# Shaping a nanobody against TPPP3

This site poses a problem of mixed chemistry. A helix carries acidic and basic side chains close to nonpolar ones, and the adjoining loop adds more positive charge. A binder must cover the greasy surface while leaving the charged groups with partners or access to water.

The target is tubulin polymerization-promoting protein family member 3 (TPPP3): MAESGHREQLLASFQRFAVHGDAKASGRELNGKNWAKLCKDCRVADGKAVTATEVDIVFSKVKQKASRVLTFEEFQRALEELAPKRFKGQSKEEALESMSQLVEGQEPTNAGVTVRPPPDLLQTSSRPPPPSPPLDLL

The starting binder is a nanobody: QVQLQESGGGLVQAGGSLRLSCAGSGRTISKYIMAWFRQAPGKEREFVSSISESGRYTVYRDSVKGRFTIARDNAANAVYLQMNSLKPEDTAVYYCAAYSFTDPDEYWGQGTQVTVSS

Co-folded model of the target and the binder:
Amino acid sequence: MAESGHREQLLASFQRFAVHGDAKASGRELNGKNWAKLCKDCRVADGKAVTATEVDIVFSKVKQKASRVLTFEEFQRALEELAPKRFKGQSKEEALESMSQLVEGQEPTNAGVTVRPPPDLLQTSSRPPPPSPPLDLL
Amino acid sequence: QVQLQESGGGLVQAGGSLRLSCAGSGRTISKYIMAWFRQAPGKEREFVSSISESGRYTVYRDSVKGRFTIARDNAANAVYLQMNSLKPEDTAVYYCAAYSFTDPDEYWGQGTQVTVSS
Repeated sequence: MAESGHREQLLASFQRFAVHGDAKASGRELNGKNWAKLCKDCRVADGKAVTATEVDIVFSKVKQKASRVLTFEEFQRALEELAPKRFKGQSKEEALESMSQLVEGQEPTNAGVTVRPPPDLLQTSSRPPPPSPPLDLL
Repeated sequence: QVQLQESGGGLVQAGGSLRLSCAGSGRTISKYIMAWFRQAPGKEREFVSSISESGRYTVYRDSVKGRFTIARDNAANAVYLQMNSLKPEDTAVYYCAAYSFTDPDEYWGQGTQVTVSS
């Protein structure tokens, strides 16, 4: 369940990925490449419960037919679609909250070397990510 | 309609600082995400920074992180971009923009020139 501050934080994460590597992006729309990167970097796609194939299928399902991007509303619907698969055994509302916590506060990273661990995947609390070598957050 | 007017641009030496302002009129900007874009001659316009409606969350392109700070003052109906440690590659016309995810229209200012000499 998103409060106003949680909505703004989720939106900021959407925007960070939306503008990643795309000088023309306004931050209003998320292309398929950056949607896939968001899912990977935030551990929405964990390679087990949610695969890269399912990420691609959901993108195609929620976007407008002729579009190549997601709006923020469509991005939210994509997370709603994936949440029960990613967090089995939780209610719909709990799974969506858990999904939102994975994505909130995240930034795009390099492919796997300087990746901040998603704080909410490894820590199911609202605490800040631990300061850690070698688990340092960037 | 929201009308936006940028100010604060100018000529500055590399390593210097400038503070851009964007004044809103016609309607409060408090319900909009506010952003700065820039366009250098012969290049496409590019995103620089944005700030959420409440001011709590900010986004920066990687090349300006740590050097630029966006802020808003909803009571003054204004948004600011503090630009420190300026580099020649920051030379561009800087545009203020307002948008929301519930309104398909975007509102843009006329731009203010920033020139960073080496």

Numbering runs sequentially along each chain, without an antibody scheme. All structures and binding effects here are model predictions, and experiments might show otherwise.

## CDR2 and CDR3

The first variant combines S54A, Y57W and Y99W. The binder's Ser54 hydrogen-bonds to target Glu8, Tyr57 lies against Glu8, Gln9 and Ala12, and Tyr99 hydrogen-bonds to Gln15 while touching Arg28. Relative to the start, the prediction is far worse. No reliable pose emerges, so the loss cannot be traced to one substitution.

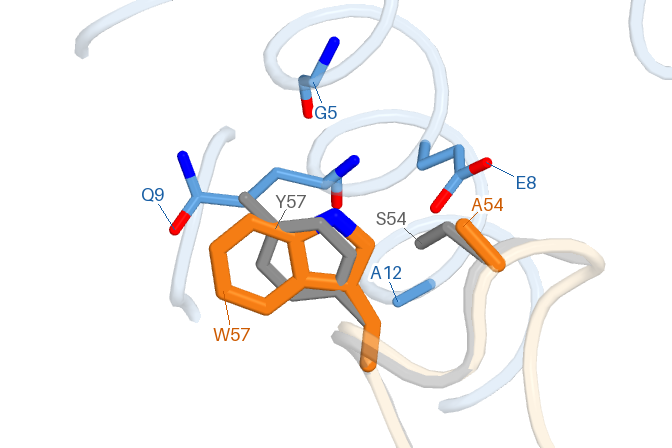
Y57W and S54A are overlaid on the earlier pose near Gly5, Glu8, Gln9 and Ala12, with old side chains gray, new ones orange and target residues blue. Each close-up shows one of several predicted models, with close polar atoms joined by dashes; some don't hold up in repeat predictions, and the text doesn't count them.

S100D replaces a CDR3 serine whose backbone hydrogen-bonds to target Arg28. This variant is predicted to bind better, and becomes the working design. The pose shifts, Asp100 only grazes Arg28, and binder Tyr57 leaves Ala12. An acid may suit this basic neighborhood, but the contacts do not explain the gain.

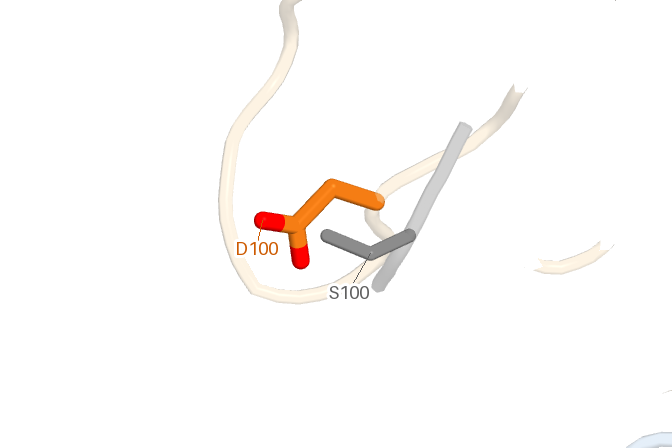
S100D is shown with the old binder laid onto the new pose and no target residue close enough to draw.

## CDR1 and the helix face

I33W enlarges a binder residue that touches only target Leu11. My read of the prediction is a gain in affinity, and the substitution is carried forward. Trp33 spans Glu8, Leu11, Ala12 and Gln15, so its broad ring probably covers helix surface that isoleucine cannot reach.

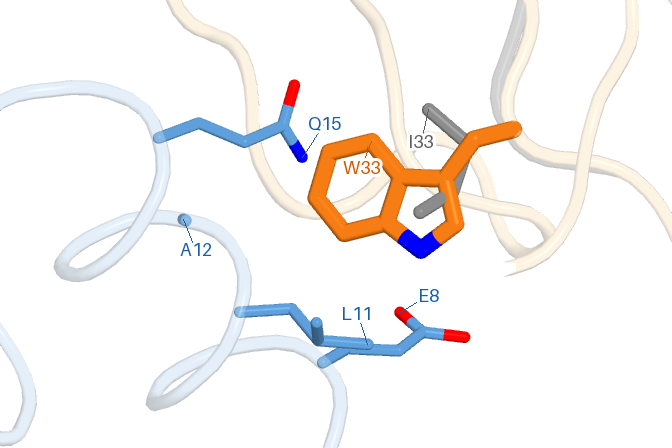
I33W is shown with target Glu8, Leu11, Ala12 and Gln15.

## CDR3 and the periphery

T102D alters a threonine that just brushes target Arg7. Checked in silico, it looks like a wash and is set aside. The pose moves and Asp102 forms a salt bridge with Arg7, which may merely repay the cost of taking both charges partly out of water.

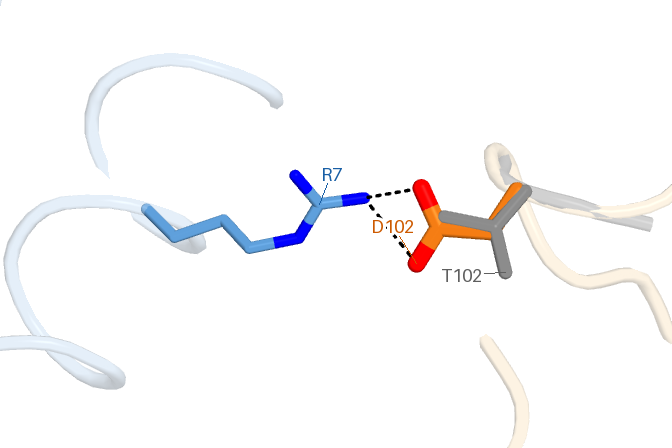
T102D is shown near target Arg7, with the old binder laid onto the new pose.

Y99W now comes alone, replacing the tyrosine that contacts target Gln15 and Arg28. By the model's reckoning, this is a weaker binder than the working design, which stands. Trp99 still touches Arg28 but makes no hydrogen bond to Gln15. The larger ring may fit poorly, so that missing bond need not be the cause.

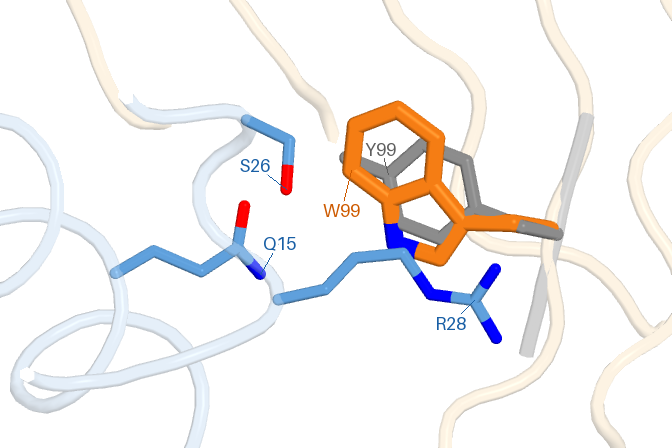
Y99W is shown with target Gln15, Ser26 and Arg28, with the old binder laid onto the new pose.

The next variant joins V59A, F101L and P104K. Binder Val59 rests on target Ala12, Gln15 and Arg16; Phe101 nestles among Leu11, Phe14, Gln15, Arg28 and Phe72; Pro104 skims Arg28. The computed result is far worse, and the variant is dropped. It has no trustworthy pose. Shrinking two packing residues and adding positive charge near an arginine could each contribute.

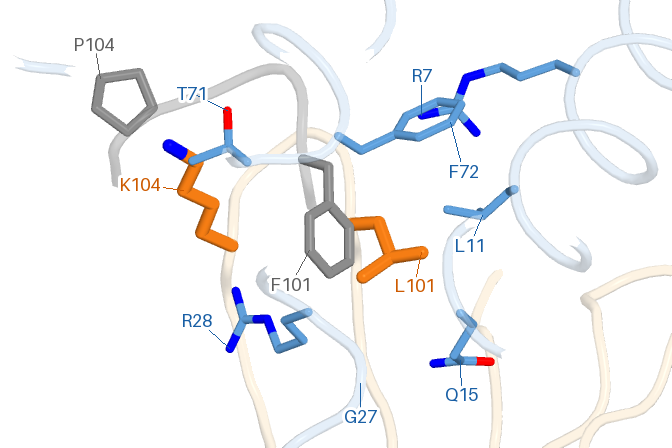
F101L and P104K are shown with target Arg7, Leu11, Gln15, Gly27, Arg28, Thr71 and Phe72.

T28S trims a CDR1 residue with no persistent target contact. The variant is expected to bind about as well as before, and is not kept. Ser28 also stays clear of the target, which probably explains the indifference.

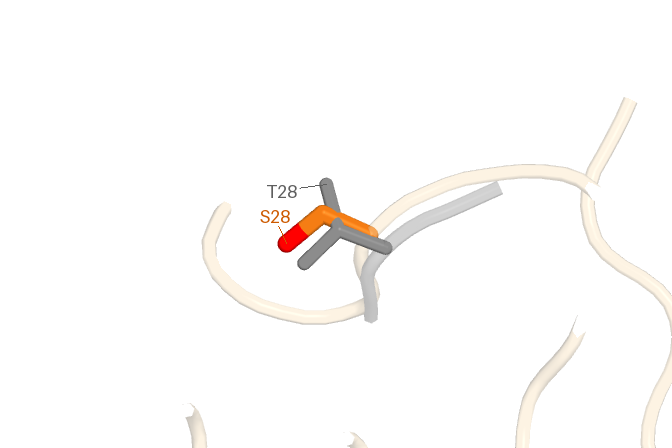
T28S is shown with no target residue close enough to draw.

F101Y adds a hydroxyl to the binder ring lying among target Leu11, Phe14, Gln15, Arg28 and Phe72. I read the model as showing a loss in affinity, so phenylalanine stays. Tyr101 hydrogen-bonds to Gln15 and the Gly27 backbone but gives up Phe14 and Phe72. Binder Asp100 also loses the backbone bond to Arg28 that it makes in the working design. The new polar contacts apparently cannot make up for the disturbed fit.

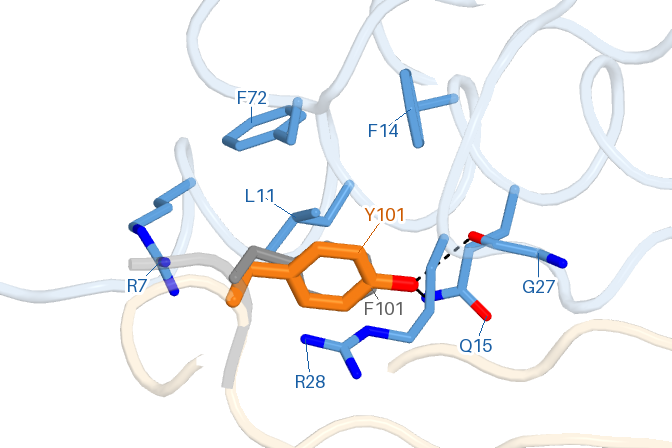
F101Y is shown with target Arg7, Leu11, Phe14, Gln15, Gly27, Arg28 and Phe72.

T102Q revisits the threonine at the fringe of target Arg7. The in silico check shows little difference, and Thr102 remains. Gln102 leans on Arg7, while binder Glu53 gains a salt bridge to Arg7 and Tyr57 a hydrogen bond to Gln9. Such polar contacts may be worth little more than the water they replace.

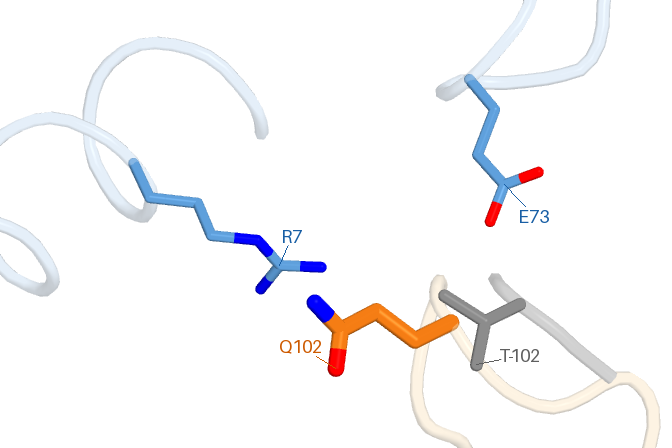
T102Q is shown with target Arg7 and Glu73.

## Along the helix and into the loop

R56E reverses the charge of a CDR2 residue in glancing contact with target Gly5 and Glu8. The model rates it level with the working design, which is retained. The pose shifts and Glu56 sits near the like-charged Glu8; water may screen the repulsion.

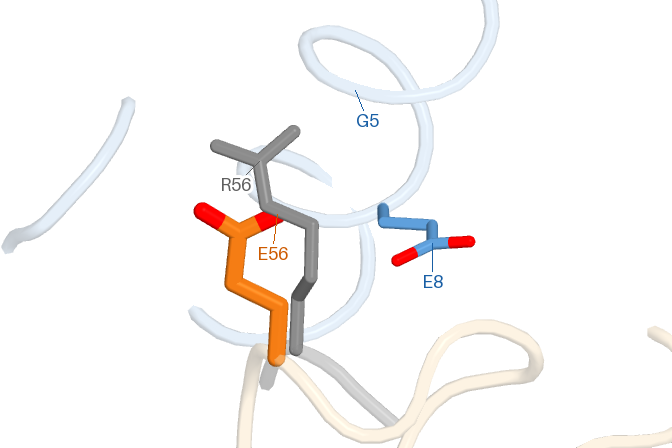
R56E is shown with target Gly5 and Glu8.

Y57E, Y99F and D103L come together. Binder Tyr57 lies against target Glu8 and Gln9, Tyr99 contacts Gln15 and Arg28, and the Asp103 backbone hydrogen-bonds to Arg28. The predicted outcome is better, and all three enter the working design.

Glu57 touches Glu8, Gln9 and Ala12 and forms a salt bridge with Arg16. Phe99 stays against Arg28, and Leu103 preserves the backbone bond. The salt bridge is a plausible contributor, but no substitution is isolated. Since Phe99 also lacks the Gln15 bond, bulk seems the likelier problem with Trp99.

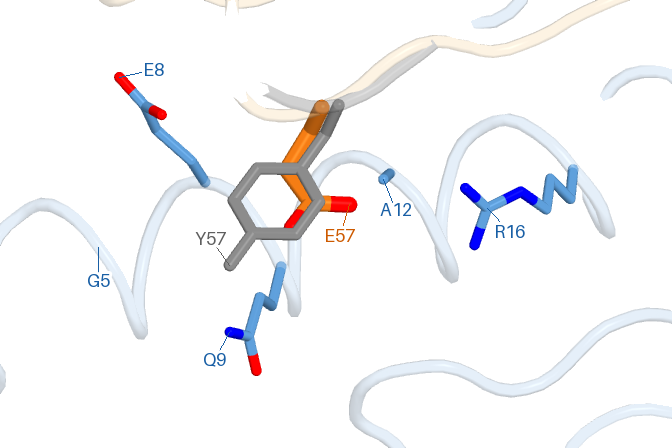
Y57E is shown with target Gly5, Glu8, Gln9, Ala12 and Arg16.

Another variant combines F101M, L103A and D105S. Binder Phe101 now touches target Leu11, Gln15 and Arg28, Leu103 bonds to Arg28 through its backbone, and Asp105 grazes that arginine. The variant is predicted to be much less able to bind, and is discarded. Met101 retains only Leu11 and Asp100 loses its backbone bond to Arg28, while Ala103 and Ser105 keep their predecessors' contacts. Losing the ring is a reasonable suspect, though the other substitutions may matter.

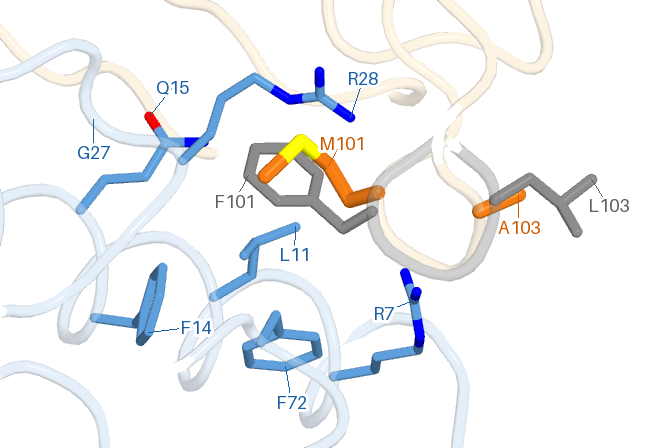
F101M and L103A are shown with target Arg7, Leu11, Phe14, Gln15, Gly27, Arg28 and Phe72.

T58S changes a binder residue whose backbone hydrogen-bonds to target Arg16. My read is no real difference in modelled affinity, so threonine stays. Ser58 keeps the bond, which presumably does not need the methyl group.

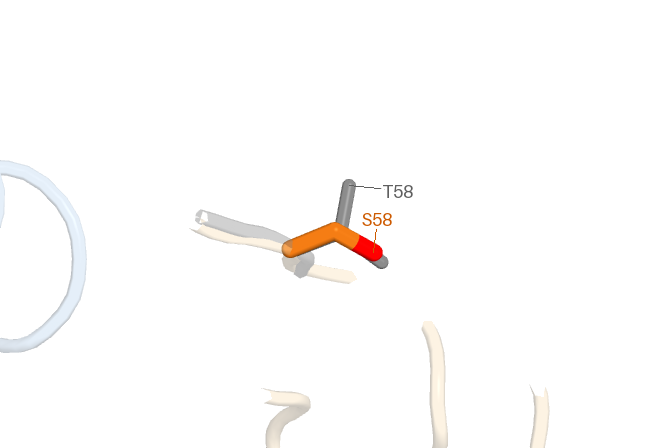
T58S is shown with no target residue close enough to draw.

S52T adds a methyl group to a serine that touches and hydrogen-bonds to target Glu8. In silico, it looks like a major downgrade and is not adopted. Thr52 keeps both interactions, but binder Trp33 loses contact with Glu8. Crowding is possible, although the contacts hardly account for so large a drop.

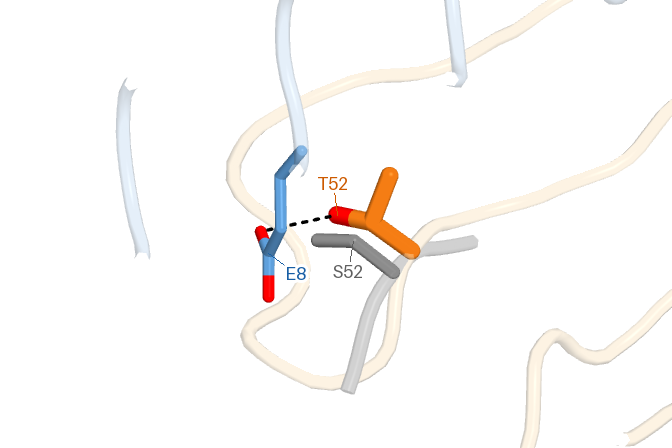
S52T is shown with target Glu8.

V59R replaces the binder valine resting on target Ala12, Gln15 and Arg16. By the model's reckoning, it binds far more weakly than the working design. No dependable pose is found. A long, positive side chain probably crowds the helix and repels Arg16.

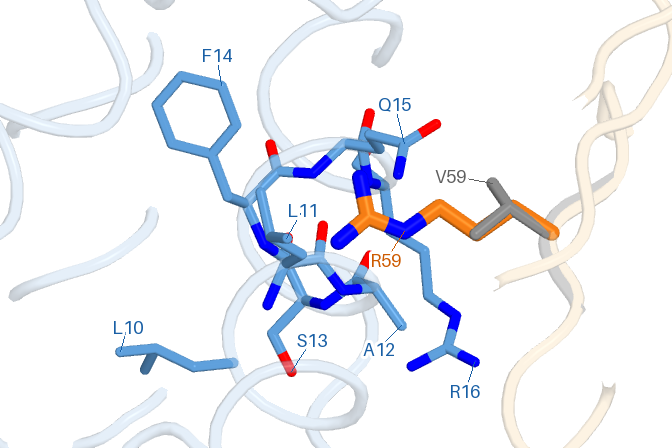
V59R is overlaid on the earlier pose beside target Leu10, Leu11, Ala12, Ser13, Phe14, Gln15 and Arg16.

## What the target wants

The best design carries I33W, Y57E, Y99F, S100D and D103L. It has a confidently modelled interface and is predicted to bind far better than the start.

Its sequence is: QVQLQESGGGLVQAGGSLRLSCAGSGRTISKYWMAWFRQAPGKEREFVSSISESGRETVYRDSVKGRFTIARDNAANAVYLQMNSLKPEDTAVYYCAAFDFTLPDEYWGQGTQVTVSS

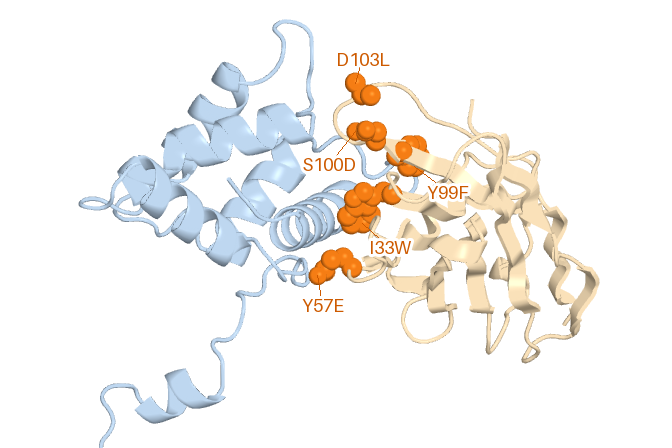
The final complex shows the target in pale blue, the binder in pale orange and the side chains that differ from the start as orange spheres.

Against the target helix, the predictions favor a broad aromatic at binder position 33, a small serine at 52 beside Glu8, and compact, nonpolar valine at 59. Ser50 and Ser54 supply hydrogen bonds to Gln15 and Glu8. In CDR3, they favor phenylalanine at 101 and aspartate at 100, with backbone bonds and Glu106 holding target Arg28. Glu57, which pairs with Arg16, is supported only together with Phe99 and Leu103.

The binder's framework contributes too, with Phe37 on target Ser26, Phe47 on Val19, and salt bridges from Glu44 to Lys24 and Lys65 to Glu107.

The predictions argue against branching at binder position 52, arginine at 59, tryptophan at 99 and a ring hydroxyl at 101. Positions 28, 56, 58 and 102 tolerate the substitutions tried, with no predicted gain even where new polar contacts form.